# Fitting a minibinder to a pyridoxamine 5'-phosphate oxidase family protein

How can a small helical protein satisfy a surface that mixes aromatic rings, positive charges and exposed backbone? Nonpolar groups favor burial, while polar groups that give up their water need new partners. That is the problem posed by this site on a pyridoxamine 5'-phosphate oxidase family protein from Eubacteriales Family XIII. Incertae Sedis. Every structure and binding effect described here comes from computation, not from experiment.

Target sequence: MKEIINFLEQNKFGNLATSADGQPYVRPFEYGFKTDDGVFFYTSDDKAVYSQLQSNPKASFCATDENLTYVQLTGDVKFTDDKKYKDMMIQNSRNASKIYQSADNPQFKVFYMPHGHAMMHKHEGGYVCDENF

Starting binder, 84 residues: SRNERALKAIIRTSKEMLREIDPKKKAIIATIKDLLRRAKRNLKLVQELGGGENDEGLSPEDRKAVKDFIKEATSFILQVMTDQ

The predicted pose of the binder on its target:
């Protein structure tokens, strides 16, 4: 898990998949940070991803680098209003800071995967890591 | 060059976003205006001092700074634009 998180910290921009009413959706998306409580992301309550996750709280995230290495996270998601995590997101994401300015912005929503499945595939060396978290 | 094409796309997209964005989104507007100014400055540098597809006429420091700016601007623009 440490190697997977290190990759995500160096390759934060990927794609997040959701589904609603049997229809899959995907968009560019930013990994936030990890704690012992899970893997954290952010969005706005006026975006389609927010409504999709409210109706079906399941997601998958994929990030790839220029070396054909990729990481995939899959799991259920939960939203949190806890100011601690909203403050951490503002500190860990320059984009969140520039868009929302502070944890007090009512449109600023943080969600996380408390549990899930993490996979890493490296083209060079053929390494595959497959873990529950 | 690759950097030149990316910078032109950032400029074009930033201008379109400024025309369409809700004027109440002041922090986002200020950031886009900053990105636009910086993209124009970087484009001029690349056009004047670059060279070849990889802008090898730039110093290693300037080439890295241009690439870092492109990553910064692209991630912000996509994060604002995505998912409608």
């Amino acid at each position: 898990m440490k190697e997977i998180i290190n990759f995500l910290e160096q390759n934060k921009f990927g794609n997040l998949a959701t589904s609603a009413d049997g229809q899959p959706y995907v968009r560019p998306f930013e990994y936030g940070f990890k704690t012992d409580d899970g893997v954290f992301f952010y969005t706005s309550d006026d975006k389609a991803v927010y409504s999709q996750l409210q109706s079906n709280p399941k997601a998958s995230f994929c990030a790839t680098d220029e070396n054909l290495t990729y990481v995939q996270l899959t799991g259920d998601v939960k939203f949190t209003d806890d100011k601690k995590y909203k403050d951490m997101m503002i500190q860990n994401s320059r984009n969140a800071s520039k868009i929302y300015q502070s944890a007090d912005n009512p449109q600023f929503k943080v969600f996380y995967m408390p549990h899930g499945h993490a996979m890493m595939h490296k083209h060079e060396g053929g390494y595959v890591c497959d873990e529950n978290f | 060059s690759r950097n030149e094409r990316a910078l032109k796309a950032i400029i074009r997209t930033s201008k379109e976003m400024l025309r369409e964005i809700d004027p109440k989104k002041k922090a986002i507007i200020a950031t886009i205006k900053d990105l636009l100014r910086r993209a124009k400055r970087n484009l001029k540098l690349v056009q004047e001092l670059g060279g070849g597809e990889n802008d090898e006429g730039l110093s290693p420091e300037d080439r890295k700074a241009v690439k870092d700016f492109i990553k910064e601007a692209t991630s912000f623009i996509l994060q604002v634009m995505t998912d409608q």

The binder meets the target mainly through its third helix and C-terminal tail, with further contacts from its second helix and the preceding loop. Each mutant is made from, and compared with, the best design so far, called the working design. Target residues are always identified as such; all others belong to the binder.

## p.Ser75Arg

Problem: What is the expected binding outcome of p.Ser75Arg?

Solution: Probably unchanged binding, so the working design stays. Like serine, arginine at this third-helix position rests against target Phe13. It gives up the hydrogen bond to target Asn95, but Gln79 takes over that partner, which may compensate. Leu78 also leaves target Phe13, while Arg38 no longer sits near the like charge of target Lys98.

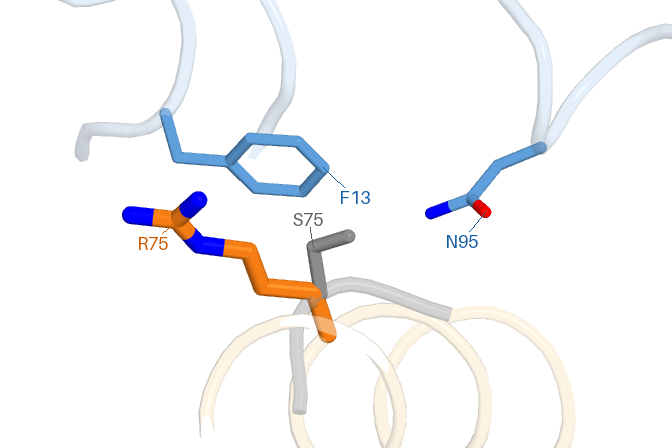
p.Ser75Arg near target Phe13 and Asn95, with the old side chain gray, the new one orange and target residues blue. Throughout, dashed lines are the polar contacts of just the one model drawn; the text goes by what most predictions agree on, which may be fewer bonds.

## p.Glu72Ser + p.Ser75Ala + p.Gln79Arg

Problem: True or false: p.Glu72Ser + p.Ser75Ala + p.Gln79Arg strengthens predicted binding.

Solution: False; it gets far weaker, and no reliable binding arrangement emerges. In the working design's third helix, Glu72 forms a salt bridge with target Lys98, Ser75 hydrogen-bonds to target Asn95, and Gln79 lies against target Tyr42 and Ile99. Removing a carboxylate and a hydroxyl while adding a positive charge could each hurt.

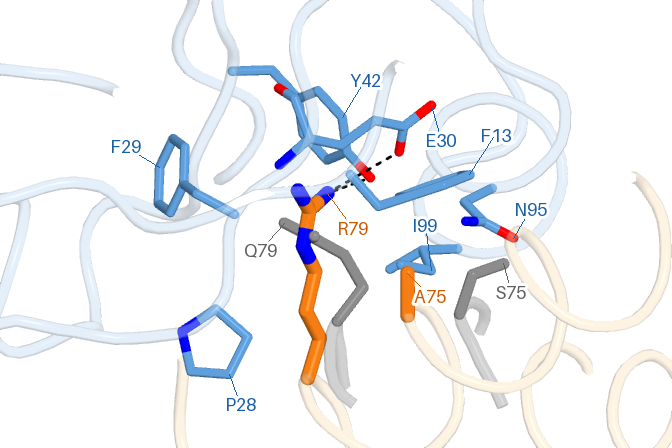
p.Gln79Arg and p.Ser75Ala, with target residues including Phe13, Tyr42 and Asn95.

## p.Gln79Asn + p.Thr82Glu + p.Gln84Leu

Problem: Is modelled binding lower or higher after p.Gln79Asn + p.Thr82Glu + p.Gln84Leu?

Solution: Lower. The shorter Asn79 keeps target Ile99 but loses target Tyr42. In the tail, Glu82 gives up threonine's packing on target Arg27 and its backbone hydrogen bond to target Lys47, and Leu84 finds no lasting partner. The binder shifts, and a new salt bridge from Glu72 to target Arg94 apparently cannot cover the losses.

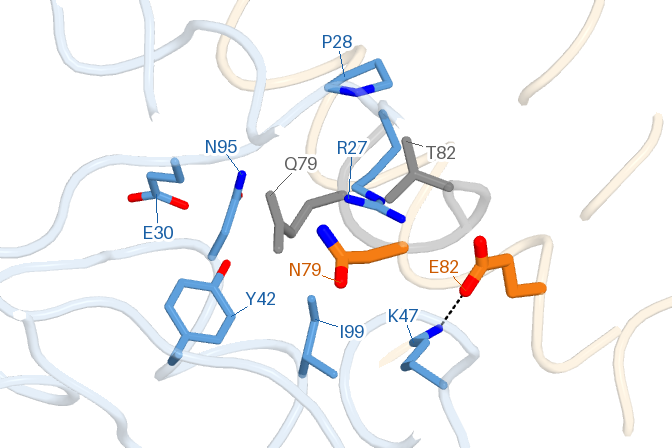
p.Gln79Asn and p.Thr82Glu, with target residues including Arg27, Tyr42 and Lys47.

## p.Ala27Gln + p.Glu72Tyr + p.Phe76Leu

Problem: Does p.Ala27Gln + p.Glu72Tyr + p.Phe76Leu weaken predicted binding?

Solution: Yes, greatly, and the binder cannot be placed with confidence. Ala27, in the second helix, ordinarily touches target Gln101, while Phe76, in the third, covers target Asn95, Lys98 and Ile99. Leucine offers less surface than that ring, and Tyr72 cannot form a salt bridge, though neither can be blamed individually.

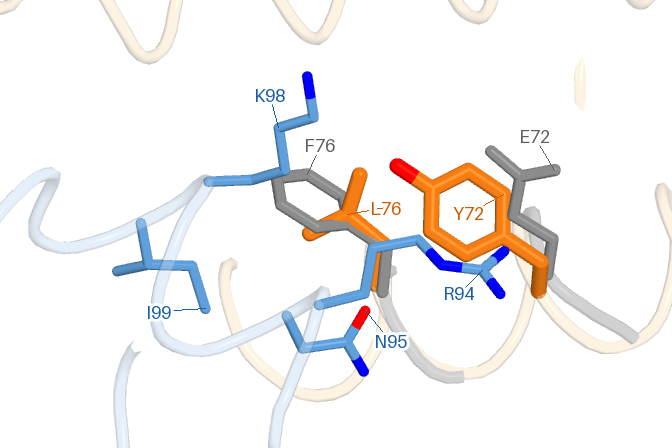
p.Phe76Leu and p.Glu72Tyr beside target Arg94, Asn95, Lys98 and Ile99.

## p.Phe76Glu + p.Met81Phe + p.Asp83Gln

Problem: Is p.Phe76Glu + p.Met81Phe + p.Asp83Gln likely to harm binding?

Solution: Yes, it is predicted to be very harmful, leaving the complex uncertain. Glu76 puts a charge where a ring covered the nonpolar target Ile99. Met81 only grazes target Lys47, but Asp83 hydrogen-bonds to the backbone of target Ala48 and Val49, a geometry that the longer glutamine may not reproduce.

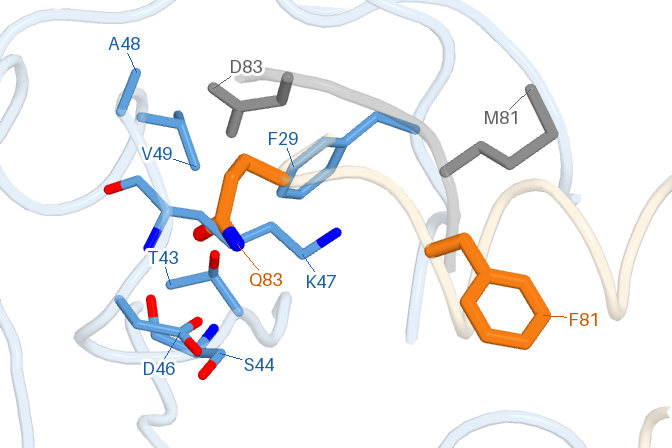
p.Asp83Gln and p.Met81Phe near target Lys47, Ala48 and Val49, with the mutant laid onto the earlier design's pose.

## p.Thr82Ser

Problem: Is p.Thr82Ser worth synthesizing if the goal is tighter binding?

Solution: Yes, binding is predicted to improve, and this mutant becomes the working design. Serine retains the contact with target Arg27 and the backbone hydrogen bond to target Lys47, and also reaches target Pro28. Shedding threonine's methyl group may let the tail settle closer.

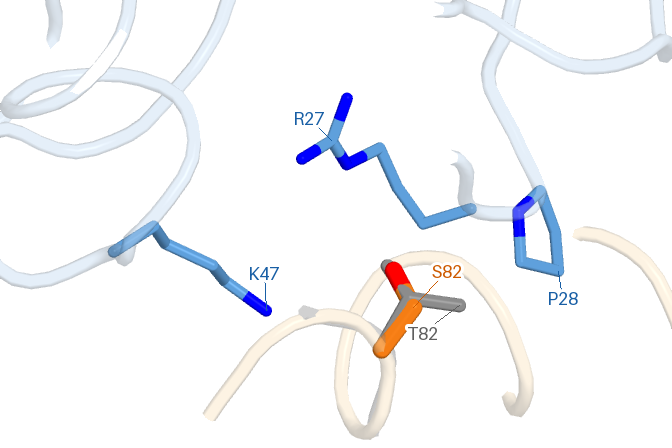
p.Thr82Ser beside target Arg27, Pro28 and Lys47.

## p.Lys25Glu + p.Ser75Ala + p.Asp83Ala

Problem: What is the expected binding outcome of p.Lys25Glu + p.Ser75Ala + p.Asp83Ala?

Solution: Probably much diminished binding. Loop residue 25 loses its hydrogen bond to target Gln107, and Ala75 loses the one to target Asn95. Ala83 keeps only a backbone-to-backbone bond with target Ala48, forfeiting the salt bridge that aspartate now makes with target Arg27. The binder moves, breaking second-helix contacts and separating Glu72 from target Lys98. Together, these polar groups probably help fix its position.

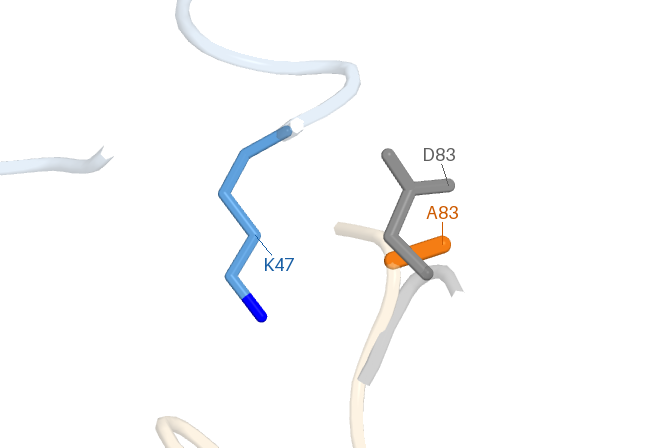
p.Asp83Ala near target Lys47, with the old binder laid onto the new pose.

## p.Ser75Lys + p.Leu78Tyr + p.Asp83Glu

Problem: True or false: p.Ser75Lys + p.Leu78Tyr + p.Asp83Glu strengthens predicted binding.

Solution: False; it gets much weaker, with no trustworthy placement. Leu78, in the third helix, fits against target Phe13 and Pro28, where tyrosine may be too bulky. Glu83 preserves the charge but extends it, perhaps beyond its backbone partners. Lys75 seems a weaker suspect, since arginine is tolerated there.

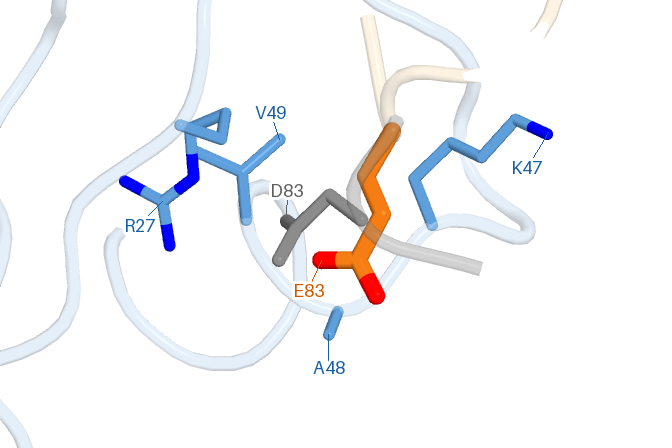
p.Asp83Glu beside target Arg27, Lys47, Ala48 and Val49.

## p.Gln79Met

Problem: Is modelled binding lower or higher after p.Gln79Met?

Solution: Higher, and Met79 joins Ser82 in the working design. Glutamine touches target Tyr42 and Ile99; methionine trades the latter for target Phe13, Phe29 and Glu30, keeping the backbone hydrogen bond to target Lys47. A flexible, nonpolar chain plausibly suits this aromatic pocket better than an amide that needs hydrogen-bond partners.

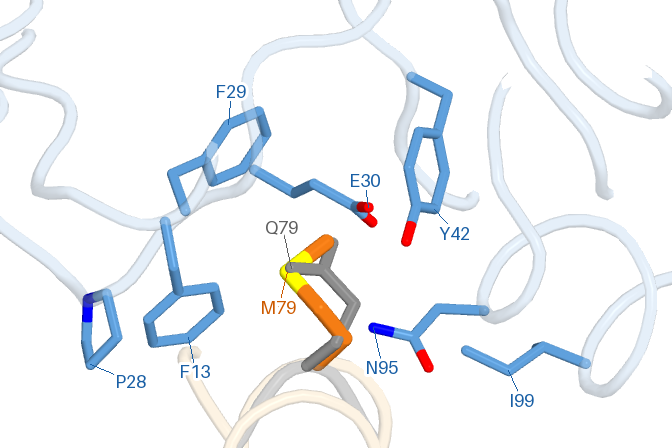
p.Gln79Met, with target residues including Phe13, Phe29, Glu30 and Tyr42.

## p.Glu72Ala + p.Phe76Val + p.Leu78Tyr

Problem: Does p.Glu72Ala + p.Phe76Val + p.Leu78Tyr weaken predicted binding?

Solution: Yes, severely, and no dependable complex is found. Alanine removes the charge paired with target Lys98, valine shrinks the cover over target Asn95 and Ile99, and tyrosine may crowd target Phe13 and Pro28. Their separate costs are unknown.

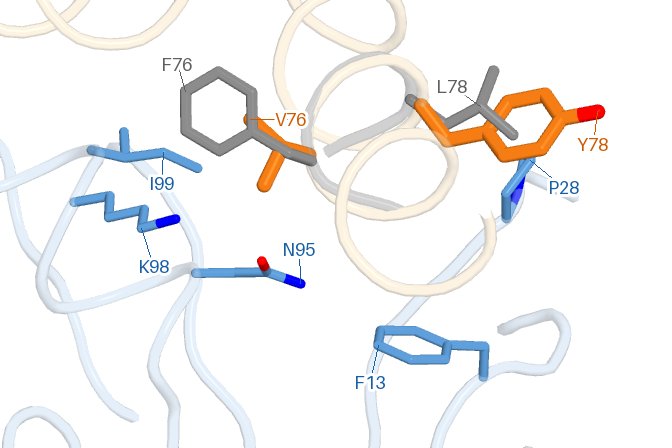
p.Phe76Val and p.Leu78Tyr beside target Phe13, Pro28, Asn95, Lys98 and Ile99.

## p.Leu78Ile

Problem: Is p.Leu78Ile likely to harm binding?

Solution: Yes, the predicted loss is large. Isoleucine still touches target Pro28 but misses target Phe13, and neighboring Met79 loses its backbone hydrogen bond to target Lys47. Leucine and isoleucine are isomers, so shape is the likely cause: branching nearer the backbone changes the side chain's reach and suits a helix less well.

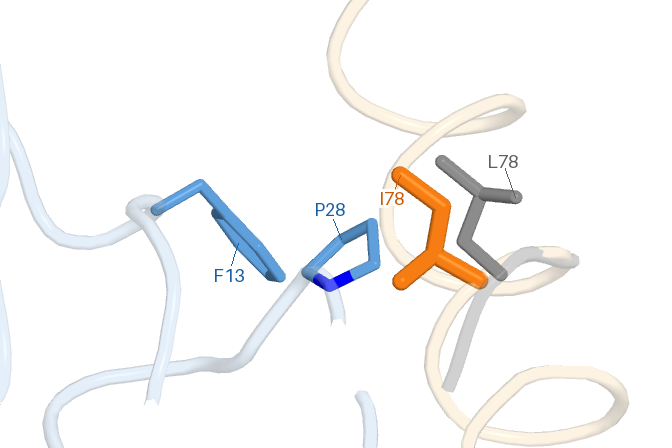
p.Leu78Ile beside target Phe13 and Pro28.

## p.Leu35Tyr + p.Asp83Asn + p.Gln84Asn

Problem: Is p.Leu35Tyr + p.Asp83Asn + p.Gln84Asn worth synthesizing for tighter binding?

Solution: Yes, binding is expected to improve, and all three replacements enter the working design. In the second helix, Leu35 has no stable partner, whereas tyrosine hydrogen-bonds to target Lys98. Asn83 gives up the salt bridge with target Arg27 and the bond to target Val49, but bonds to the backbone of target Ala48.

Where Gln84 merely brushes target Lys47, Asn84 hydrogen-bonds to the backbone of target Val26 and, through its own backbone, to target Arg27. The gains apparently outweigh the losses, which include Met79's bond to target Lys47, but the credit belongs to the set.

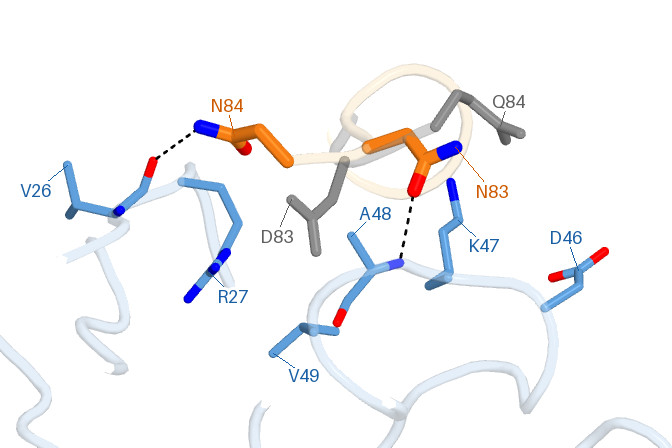
p.Asp83Asn and p.Gln84Asn, with target residues including Val26, Arg27, Lys47 and Ala48.

## p.Phe76Asn + p.Met79Phe + p.Ser82Tyr

Problem: What is the expected binding outcome of p.Phe76Asn + p.Met79Phe + p.Ser82Tyr?

Solution: Probably a steep decline, with the binder's position unresolved. Asn76 replaces the ring over target Ile99 with a small polar group. A rigid Phe79 may not fit among the target's aromatic rings as methionine does, and Tyr82 adds bulk beside target Lys47. Any of these could contribute.

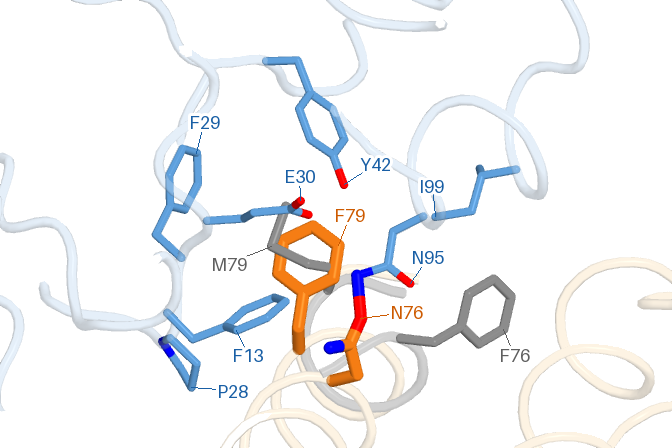
p.Met79Phe and p.Phe76Asn, with target residues including Phe13, Phe29, Tyr42 and Ile99.

## p.Met79Arg

Problem: True or false: p.Met79Arg strengthens predicted binding.

Solution: False; it gets far weaker. Arginine still lies against target Phe13, Phe29 and Tyr42, and even hydrogen-bonds to that tyrosine's side chain and backbone. However, it loses the packing on target Glu30, and the tail rearranges, parting Asn84 from target Val26. Burying a charge among aromatic rings probably costs more than the new bonds repay.

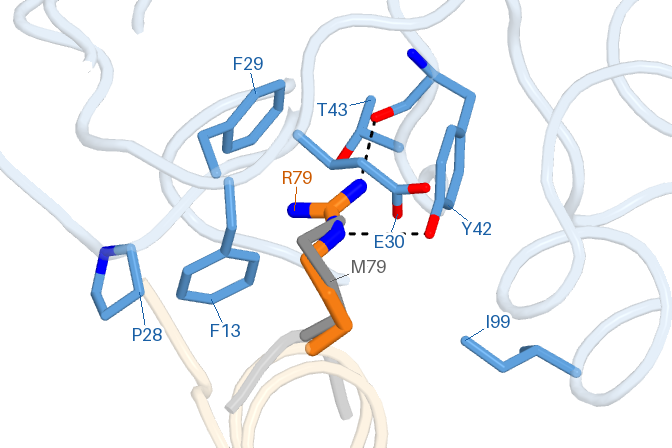
p.Met79Arg, with target residues including Phe13, Phe29, Glu30 and Tyr42.

## p.Lys25Glu + p.Asn83Asp + p.Asn84Gln

Problem: Is modelled binding lower or higher after p.Lys25Glu + p.Asn83Asp + p.Asn84Gln?

Solution: Lower. Asp83 makes the same contacts as asparagine, but Gln84 loses the bonds to target Val26 and Arg27, and Glu25 scarcely reaches target Gln107. This suggests that position 84 needs the shorter amide, although the charge reversal at 25 could also explain the decline.

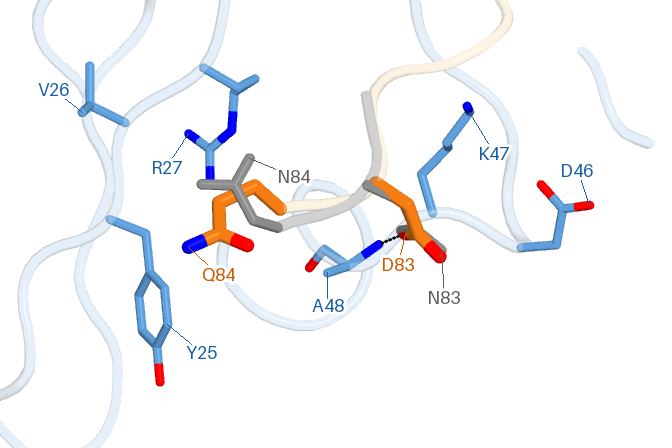
p.Asn83Asp and p.Asn84Gln, with target residues including Val26, Arg27, Lys47 and Ala48.

## p.Glu72Phe + p.Phe76Leu + p.Asn83Leu

Problem: Does p.Glu72Phe + p.Phe76Leu + p.Asn83Leu weaken predicted binding?

Solution: Yes, by a wide margin. Phe72 leans on target Arg94 instead of pairing with target Lys98. Leu76 keeps target Asn95 and Ile99 but loses that lysine, as does the hydrogen bond from Tyr35. Leu83 holds target Ala48 only through its backbone, and the bonds from Lys25 to target Gln107 and from Asn84 to target Val26 disappear. Nonpolar surface seems a poor substitute for these polar links.

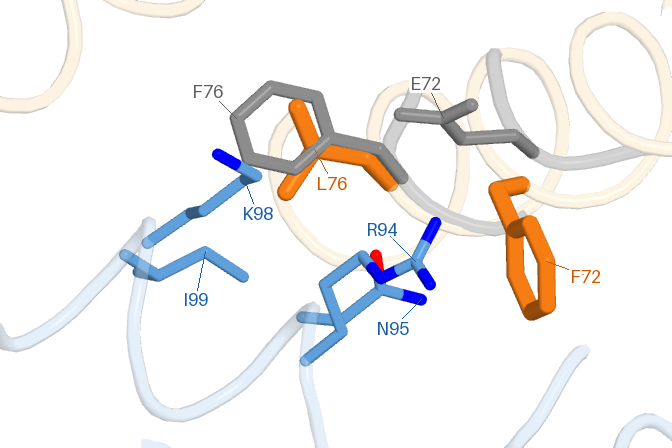
p.Phe76Leu and p.Glu72Phe beside target Arg94, Asn95, Lys98 and Ile99.

## The resulting design

The best design carries p.Leu35Tyr + p.Gln79Met + p.Thr82Ser + p.Asp83Asn + p.Gln84Asn. It is predicted to bind far better than the starting binder, with a confidently modelled interface.

Final sequence: SRNERALKAIIRTSKEMLREIDPKKKAIIATIKDYLRRAKRNLKLVQELGGGENDEGLSPEDRKAVKDFIKEATSFILMVMSNN

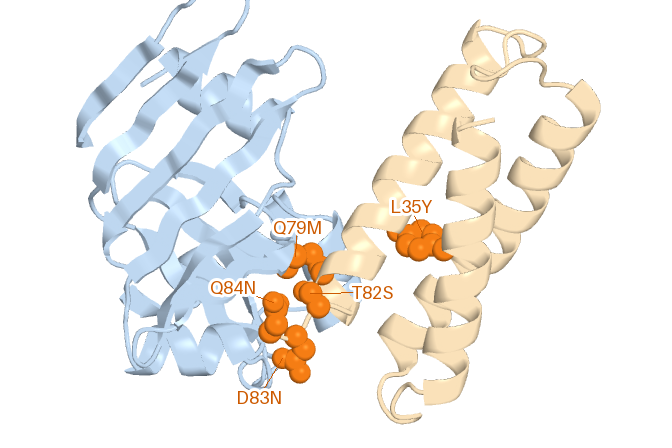
The whole final complex, with the target pale blue, the binder pale orange and side chains that differ from the start as orange spheres.

## What this target wants from a binder

The predictions favor a precisely shaped nonpolar core on the third helix: flexible methionine at 79 among target Phe13, Phe29 and Tyr42, and leucine at 78 against target Phe13 and Pro28. Phe76, over target Asn95, Lys98 and Ile99, also looks worth keeping. Every mutant lacking it fares far worse, though it is never replaced alone.

Around that core, the predictions favor polar partners: Glu72 and Tyr35 for target Lys98, and Lys25 for target Gln107. In the tail they favor a small serine at 82 and short polar side chains at 83 and 84, where asparagines reach the backbone of target Ala48 and Val26. Of these positions, only 82 is tested on its own. Position 75 accepts either serine or arginine.

The clearest things to avoid are arginine at 79 and isoleucine at 78, each predicted to be very costly by itself. With less certainty, the predictions also discourage removing the charge at 72, reversing the one at 25, and placing bulky or nonpolar side chains in the tail.